User: What surface does this nanobody cover on its target, a DUF1579 domain-containing protein from Rhodanobacteraceae?

Target: MKTCTLWRVILVATISFVAQNVAVAQSLNAPLLDRLTGTWVLRGDIAGKSVTHDIVAQWVLAHQYIQIHETSRSRTAAGAPEYDAIVYIGWNPDLKQYSCLWLDSTGGNGLVGTAFGHAESNPAELAFIWSGKNGDPSLSNTFAYDRATDSWRWTIDNIDKGRHRSFANVKLTRQ

Starting nanobody: QVQLQESGGGLVQPGGSLRLSCAASGTTSGWIMAGWYRQAPGKERELVASIFGAIFKEYAESVEGRFTISRDNVKNTLYLQMNSLKPEDTAMYYCRDFLSNSWGQGTQVTVSS

Predicted complex (target, then binder):
Amino acid sequence: MKTCTLWRVILVATISFVAQNVAVAQSLNAPLLDRLTGTWVLRGDIAGKSVTHDIVAQWVLAHQYIQIHETSRSRTAAGAPEYDAIVYIGWNPDLKQYSCLWLDSTGGNGLVGTAFGHAESNPAELAFIWSGKNGDPSLSNTFAYDRATDSWRWTIDNIDKGRHRSFANVKLTRQ
Amino acid sequence: QVQLQESGGGLVQPGGSLRLSCAASGTTSGWIMAGWYRQAPGKERELVASIFGAIFKEYAESVEGRFTISRDNVKNTLYLQMNSLKPEDTAMYYCRDFLSNSWGQGTQVTVSS
């Protein structure tokens, strides 16, 4: 009788250890990213061309990442969006900054080593910078939040030797 | 690491045409944002043309209407078609992938009679 009781206790303790060691994905607490979620209409200029794009931004993968899906309203002759992109934003805890993975319909080389944009934490904007290996900025993509209107200004600049040239200037308003 | 290599430069008469190519190897973002720069001796490097998403193209005022940027995603190649070339277009031409901040080694274009 004592040996059967001991085996039952060992089995229960083993189950408890397995349950205690199951890791749960950490939710990202980012109030500024919470403001980005929703359905948006993007309007403004890209390369001097007036555009209207649709955006759906949402928390995904256990609230660890923001996914942004952007599609142009303009279509190719085949009926596909002329521009179609998926962007992921997540936190890099080692560098204490956001990272941005930008994928769009112009792909061609697969998902083999990608260049991430990085943005320092800021209460009102996500200023993503691409710098490559040498650390010199080449591209900025800045999402600036206007709390008074609950809207975003999105700007894209080309950068060479610290000189900025505006490429896109668009506004996001809730649908 | 993205490796970029230009080709198609050379000597051409005023009014002539050249097509520059930029082949990419290694990992790329699929040319989401790419461009052509040029640098003449003693001058600052300048952006000549850029392309974003296959359809958004921008040109320096000095080349508008004469130069065309394009891409072939199957060949992973960026192009610059240069028509009605002028002596002022003489420069070393470089391609750039903006997301990886990768540059090619350059190809010389010389426009002279």
């Amino acid at each position: 009788m004592k040996t059967c009781t001991l085996w039952r206790v060992i089995l229960v303790a083993t189950i408890s250890f397995v349950a205690q060691n199951v890791a749960v994905a950490q939710s990202l607490n980012a109030p500024l990213l919470d403001r980005l979620t929703g359905t948006w209409v993007l309007r403004g200029d890209i390369a001097g061309k007036s555009v209207t794009h649709d955006i759906v931004a949402q928390w995904v993968l256990a609230h660890q990442y923001i996914q942004i899906h952007e599609t142009s309203r303009s279509r190719t002759a085949a009926g596909a969006p002329e521009y179609d992109a998926i962007v992921y934003i997540g936190w890099n805890p080692d560098l204490k900054q956001y990272s941005c993975l930008w994928l769009d319909s112009t792909g061609g080389n697969g998902l083999v080593g990608t260049a991430f944009g990085h943005a320092e934490s800021n209460p009102a904007e996500l200023a993503f910078i691409w710098s490559g290996k040498n650390g010199d900025p080449s591209l900025s993509n800045t999402f600036a939040y206007d709390r008074a209107t609950d809207s975003w200004r999105w700007t894209i600049d080309n950068i060479d030797k610290g000189r900025h040239r505006s490429f896109a200037n668009v506004k996001l308003t809730r649908q | 690491q993205v490796q970029l290599q230009e080709s198609g430069g050379g000597l051409v008469q005023p009014g002539g045409s050249l097509r520059l190519s930029c082949a990419a190897s290694g990992t790329t973002s699929g040319w989401i944002m790419a461009g052509w720069y040029r640098q003449a001796p003693g001058k600052e490097r300048e952006l000549v043309a850029s392309i974003f998403g296959a359809i958004f193209k921008e040109y320096a005022e000095s080349v508008e209407g004469r130069f065309t940027i394009s891409r072939d995603n199957v060949k992973n190649t960026l192009y610059l078609q240069m028509n009605s070339l002028k002596p002022e277009d003489t420069a070393m031409y470089y391609c750039r992938d903006f997301l990886s901040n990768s540059w090619g080694q350059g190809t010389q274009v010389t426009v002279s009679s």

Model: It covers a set of strands bearing the target's hydrophobic Y83, W102, W130, L139 and F167, bordered by polar residues such as D104, S138 and D160. All three binding loops, the CDRs, take part, as does the framework. Numbering is sequential along each chain, not by an antibody scheme. Structures and binding outcomes here are all computed, not measured.

User: The first round makes the binder substitutions K57R+R96M. What happens?

Model: The variant ranks far lower than the starting design, which remains the incumbent, the best so far. In CDR3, R96 rests against target S138 and hydrogen-bonds to the backbone of I159, while K57 in CDR2 only grazes target A47. The variant cannot be placed reliably. Methionine lacks arginine's hydrogen-bond donors, a plausible cause.

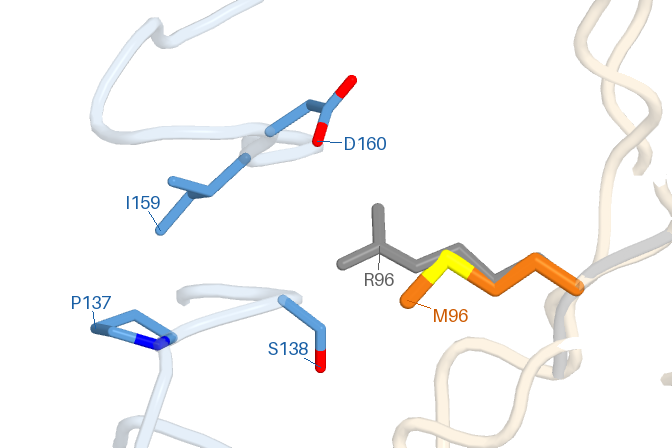
R96M laid onto the earlier pose near target S138 and I159, with the old side chain gray, the new one orange and target residues blue. Only one of the repeated predictions is pictured each time, with dashes for its possible hydrogen bonds; the discussion ignores those that don't recur across predictions.

User: What about S50F+F52N in CDR2?

Model: Predicted binding is much weaker, with no dependable pose. F52 lies against target Y83 and F167, and asparagine gives up that aromatic surface. A ring at position 50 may also crowd target N158 and F167, which serine just reaches.

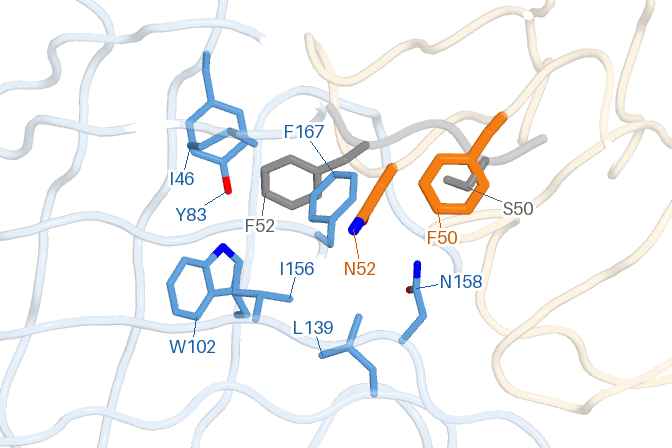
S50F and F52N with target Y83, N158 and F167.

User: How does G30Q+G53A fare?

Model: It ranks higher and becomes the incumbent. Both glycines make only glancing contact, whereas Q30 in CDR1 settles against target G108 and A53 in CDR2 against target Y83. The side chains probably fill spare room, and replacing glycine may also steady the loops.

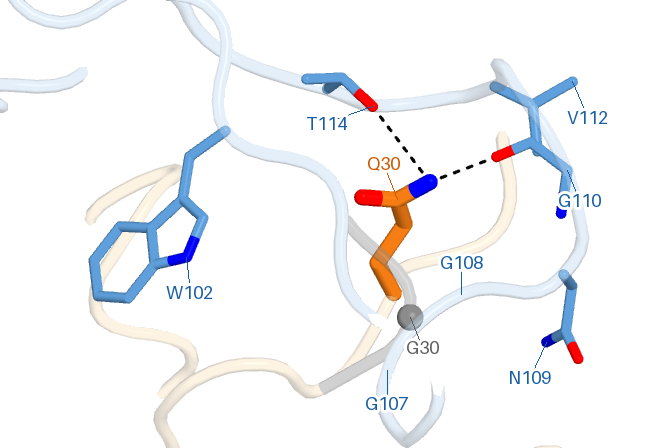
G30Q beside target G107, G108 and N109.

User: And adding T28A+M33F+L99F?

Model: Predicted affinity is higher, so all three are carried forward. In CDR1, A28 meets target N109 more closely than threonine does, and F33 adds target I156 and N158 to methionine's contacts with L139 and F167. In CDR3, F99 keeps target W130 and L139 and also reaches W102. Binder F52 loses contact with target I46, but the new rings seem to cover this hydrophobic floor more fully.

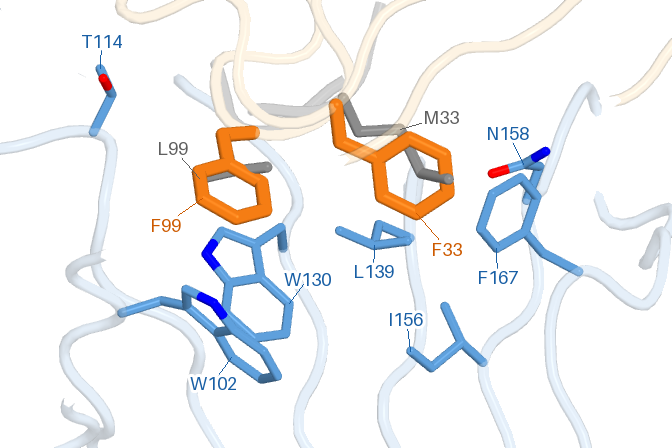
M33F and L99F among target W102, W130, L139, I156 and F167.

User: What does A54G+F99Y+S100T do?

Model: It ranks about level, and the incumbent stays. Y99 holds target W130 and L139 but not W102, T100 leaves target T114, and G54 gives up a faint touch on target T106. These and other lost contacts do not explain the unchanged outcome.

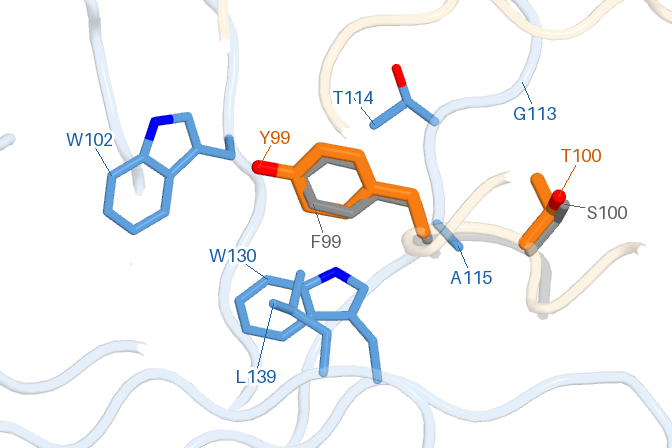
F99Y and S100T near target W102, T114, W130 and L139.

User: How about F56D+F98W?

Model: This is expected to be a much weaker binder, and its placement is uncertain. F56 in CDR2 sits among target I46, K49, V51 and F167, mostly nonpolar company for an aspartate. F98 in CDR3 fits against target S138, L139 and N158, with a backbone hydrogen bond to S138. Tryptophan may be too bulky there.

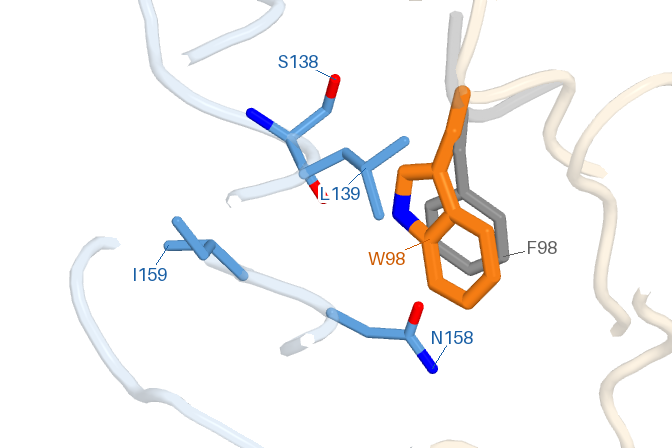
F98W laid onto the earlier pose beside target S138, L139 and N158.

User: What comes of F52S+R96L+F99L?

Model: Predicted affinity is far lower, and no clear binding arrangement emerges. Serine removes the ring that meets target Y83, W102 and F167, and L96 cannot make arginine's hydrogen bond to target I159. Leucine at 99 is compatible with the starting pose, so the other two are likelier culprits.

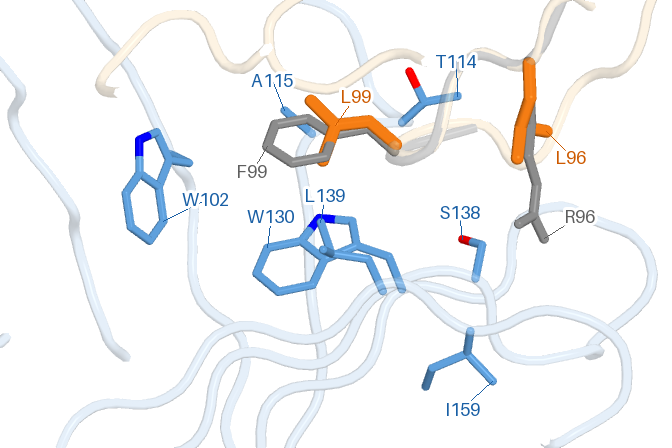
R96L and F99L laid onto the earlier pose near target W130, S138, L139 and I159.

User: And F33W+Y59D?

Model: The pair ranks lower. W33 keeps target L139 and I156 but loses N158 and F167, although binder L47 and S50 pick those up. Position 59 in CDR2 only skims target R165 either way. The larger ring may fit less well, though the added charge could also matter.

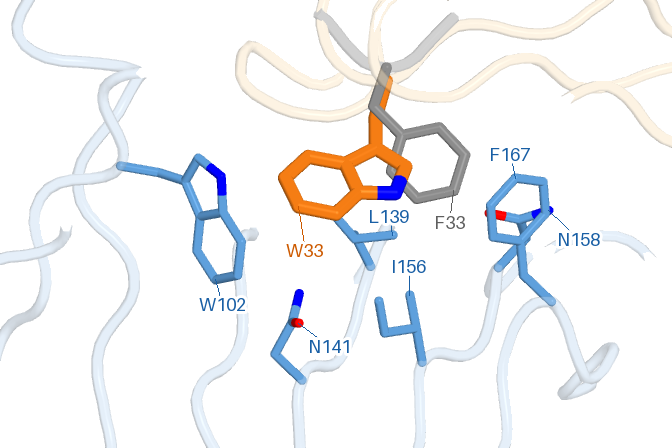
F33W among target L139, I156, N158 and F167.

User: What is the result of I32N+E58A?

Model: Predicted binding is much stronger, making this the new incumbent. In CDR1, I32 merely leans on target D104, while N32 hydrogen-bonds to it, giving the carboxylate a polar partner. In CDR2, A58 keeps glutamate's contacts with target A47 and F167 without bringing a charge to that nonpolar spot. Either could drive the gain. Contacts also shift elsewhere: binder E44, L47 and S50 gain some, while F56, R71 and N76 lose some.

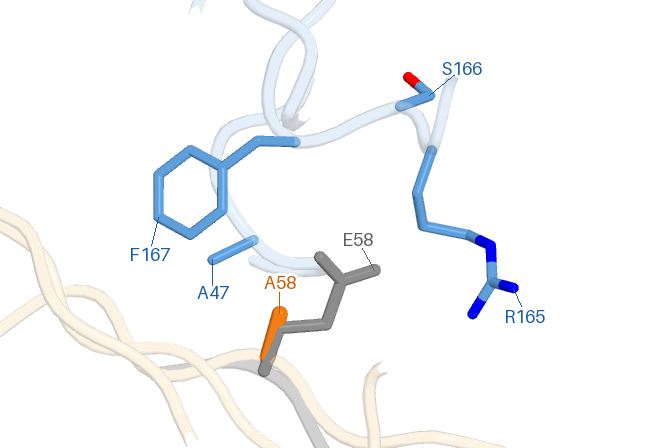
E58A beside target A47 and F167.

User: How does R96H+S100W compare?

Model: It ranks far below the incumbent, without a trustworthy pose. Histidine is probably too short for arginine's bond to the target I159 backbone, and tryptophan may not fit where the small S100 meets target T114.

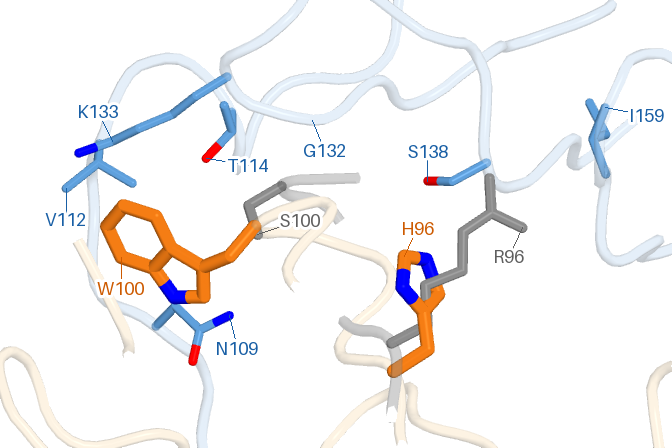
R96H and S100W near target T114, S138 and I159.

User: What about F33G+N101E?

Model: A much weaker binder is expected, and the prediction cannot settle on a pose. Glycine strips away the ring lying on target L139, I156, N158 and F167. N101 in CDR3 hydrogen-bonds to target N134 and the backbones of S131 and D136. Glutamate cannot donate such bonds and would bring negative charge near D136.

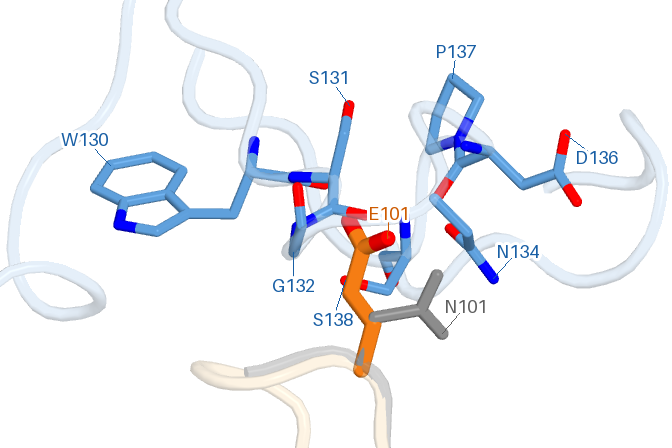
N101E laid onto the earlier pose near target S131, N134 and D136.

User: And K57I+F98R?

Model: Predicted affinity drops steeply, and the complex is too uncertain to read new contacts from. K57 hardly reaches target A47, so suspicion falls more on R98, which puts a flexible, charged chain where a ring lies against target S138, L139 and N158.

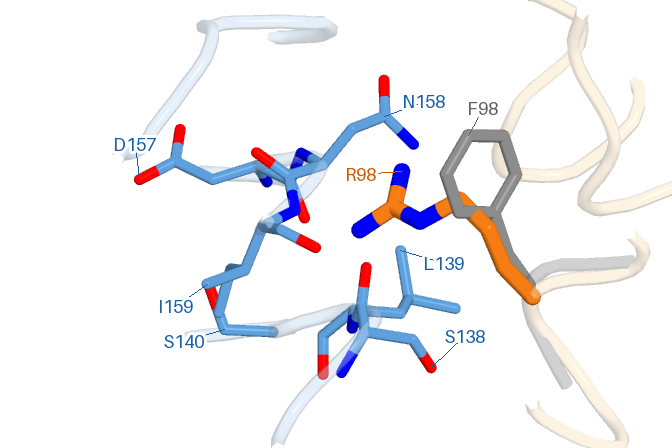
F98R laid onto the earlier pose beside target S138, L139 and N158.

User: What happens with F98S+N101L?

Model: It ranks much lower. S98 keeps the backbone hydrogen bond to target S138 but loses the ring's packing. L101 still lies along the target's S131 to S138 stretch, without asparagine's hydrogen bonds. Binder N32 also loses its bond to target D104. Staying in contact seems insufficient without the side chains' particular chemistry.

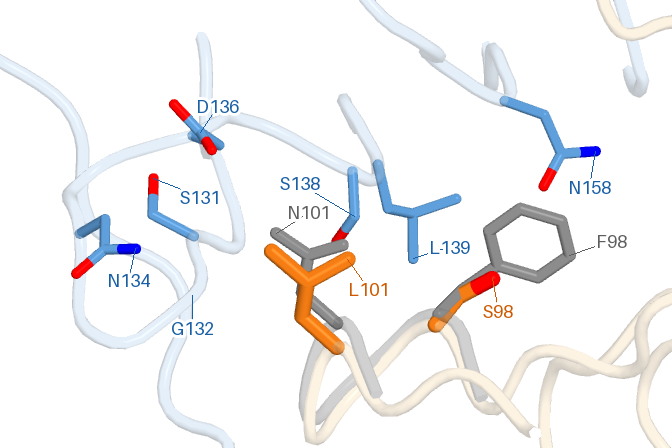
F98S and N101L with target S131, N134, D136, S138 and L139.

User: How does A28T+S29L in CDR1 do?

Model: Predicted binding is essentially unchanged, so the incumbent is kept. T28 loses alanine's now marginal contact with target N109 and V112, and L29 trades a backbone hydrogen bond to N109 for packing against it. This edge of the interface appears tolerant.

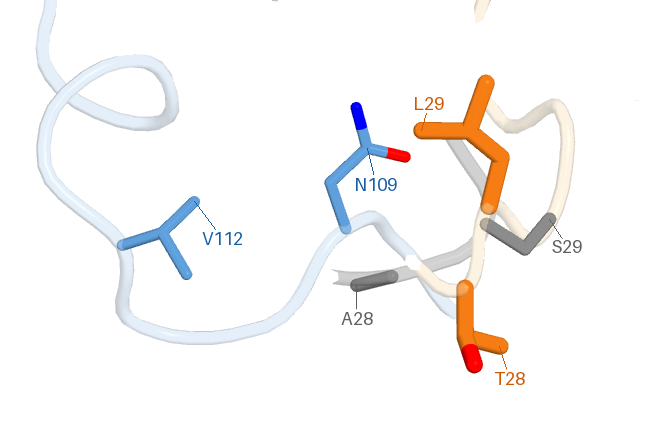
A28T and S29L beside target N109 and V112.

User: What about F33Y+A54N+N101T?

Model: Predicted affinity is far lower. Y33 keeps most of phenylalanine's packing and hydrogen-bonds to target N158, while N54 loses a slight contact with target T106. T101 touches target W130, S131, G132 and S138 but makes none of asparagine's hydrogen bonds. That loss may matter most, though binder S29 and A53 also lose backbone bonds to the target.

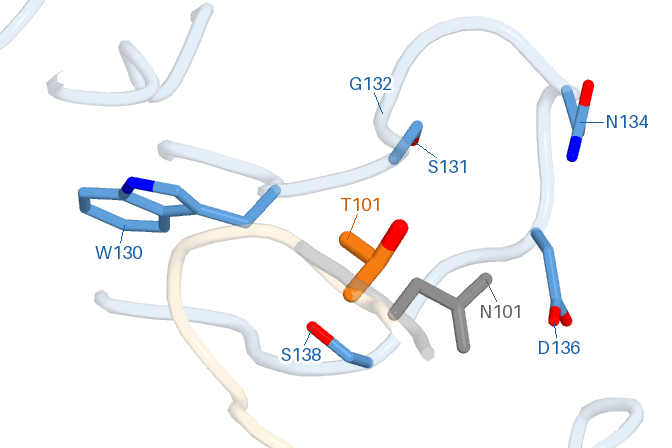
N101T near target W130, S131, N134 and D136.

User: And F56R+F98L?

Model: The variant ranks far lower and has no convincing pose. Arginine brings charge to where F56 meets target I46, Y83 and F167. Leucine keeps position 98 hydrophobic, but may not match the flat ring's fit against target L139 and N158.

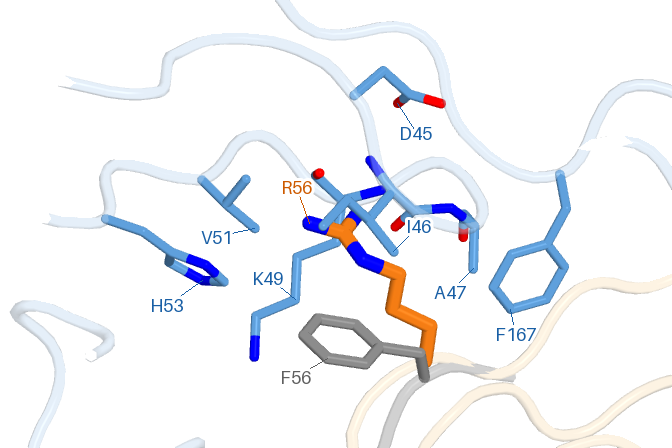
F56R laid onto the earlier pose near target I46, V51 and F167.

User: Which design comes out best overall?

Model: The one carrying T28A+G30Q+I32N+M33F+G53A+E58A+L99F. It ranks far higher than the start, and its interface is predicted with confidence.

Final nanobody: QVQLQESGGGLVQPGGSLRLSCAASGTASQWNFAGWYRQAPGKERELVASIFAAIFKAYAESVEGRFTISRDNVKNTLYLQMNSLKPEDTAMYYCRDFFSNSWGQGTQVTVSS

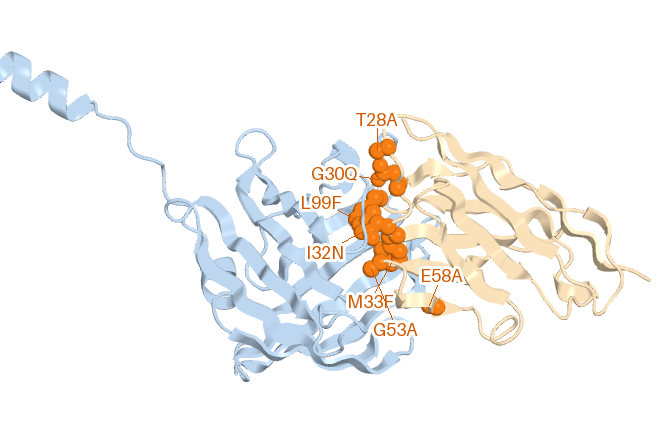
The whole final complex, with the target pale blue, the binder pale orange and side chains that differ from the start as orange spheres.

User: What does this target want from a binder?

Model: The predictions favor an aromatic core with well-matched polar groups around it, although substitutions always come in groups, so each position's share is inferred.

The core is phenylalanine at binder positions 33, 52, 56, 98 and 99, covering target I46, Y83, W130, L139, I156 and F167. Tyrosine appears tolerated at 99. Small alanines suit 53 and 58, and Q30 accompanies a predicted gain.

Around the core, the favored hydrogen bonds run from binder N32 to target D104, from R96 to the I159 backbone, and from N101 to S131, N134 and D136. Framework E44 and R45, never varied, form salt bridges with target R163 and D160. Positions 28 and 29 look more forgiving.

The predictions argue against replacing R96, F98 or N101, putting charge at 56, shrinking the rings at 33 or 52, and adding bulk at 33, 50 or 100.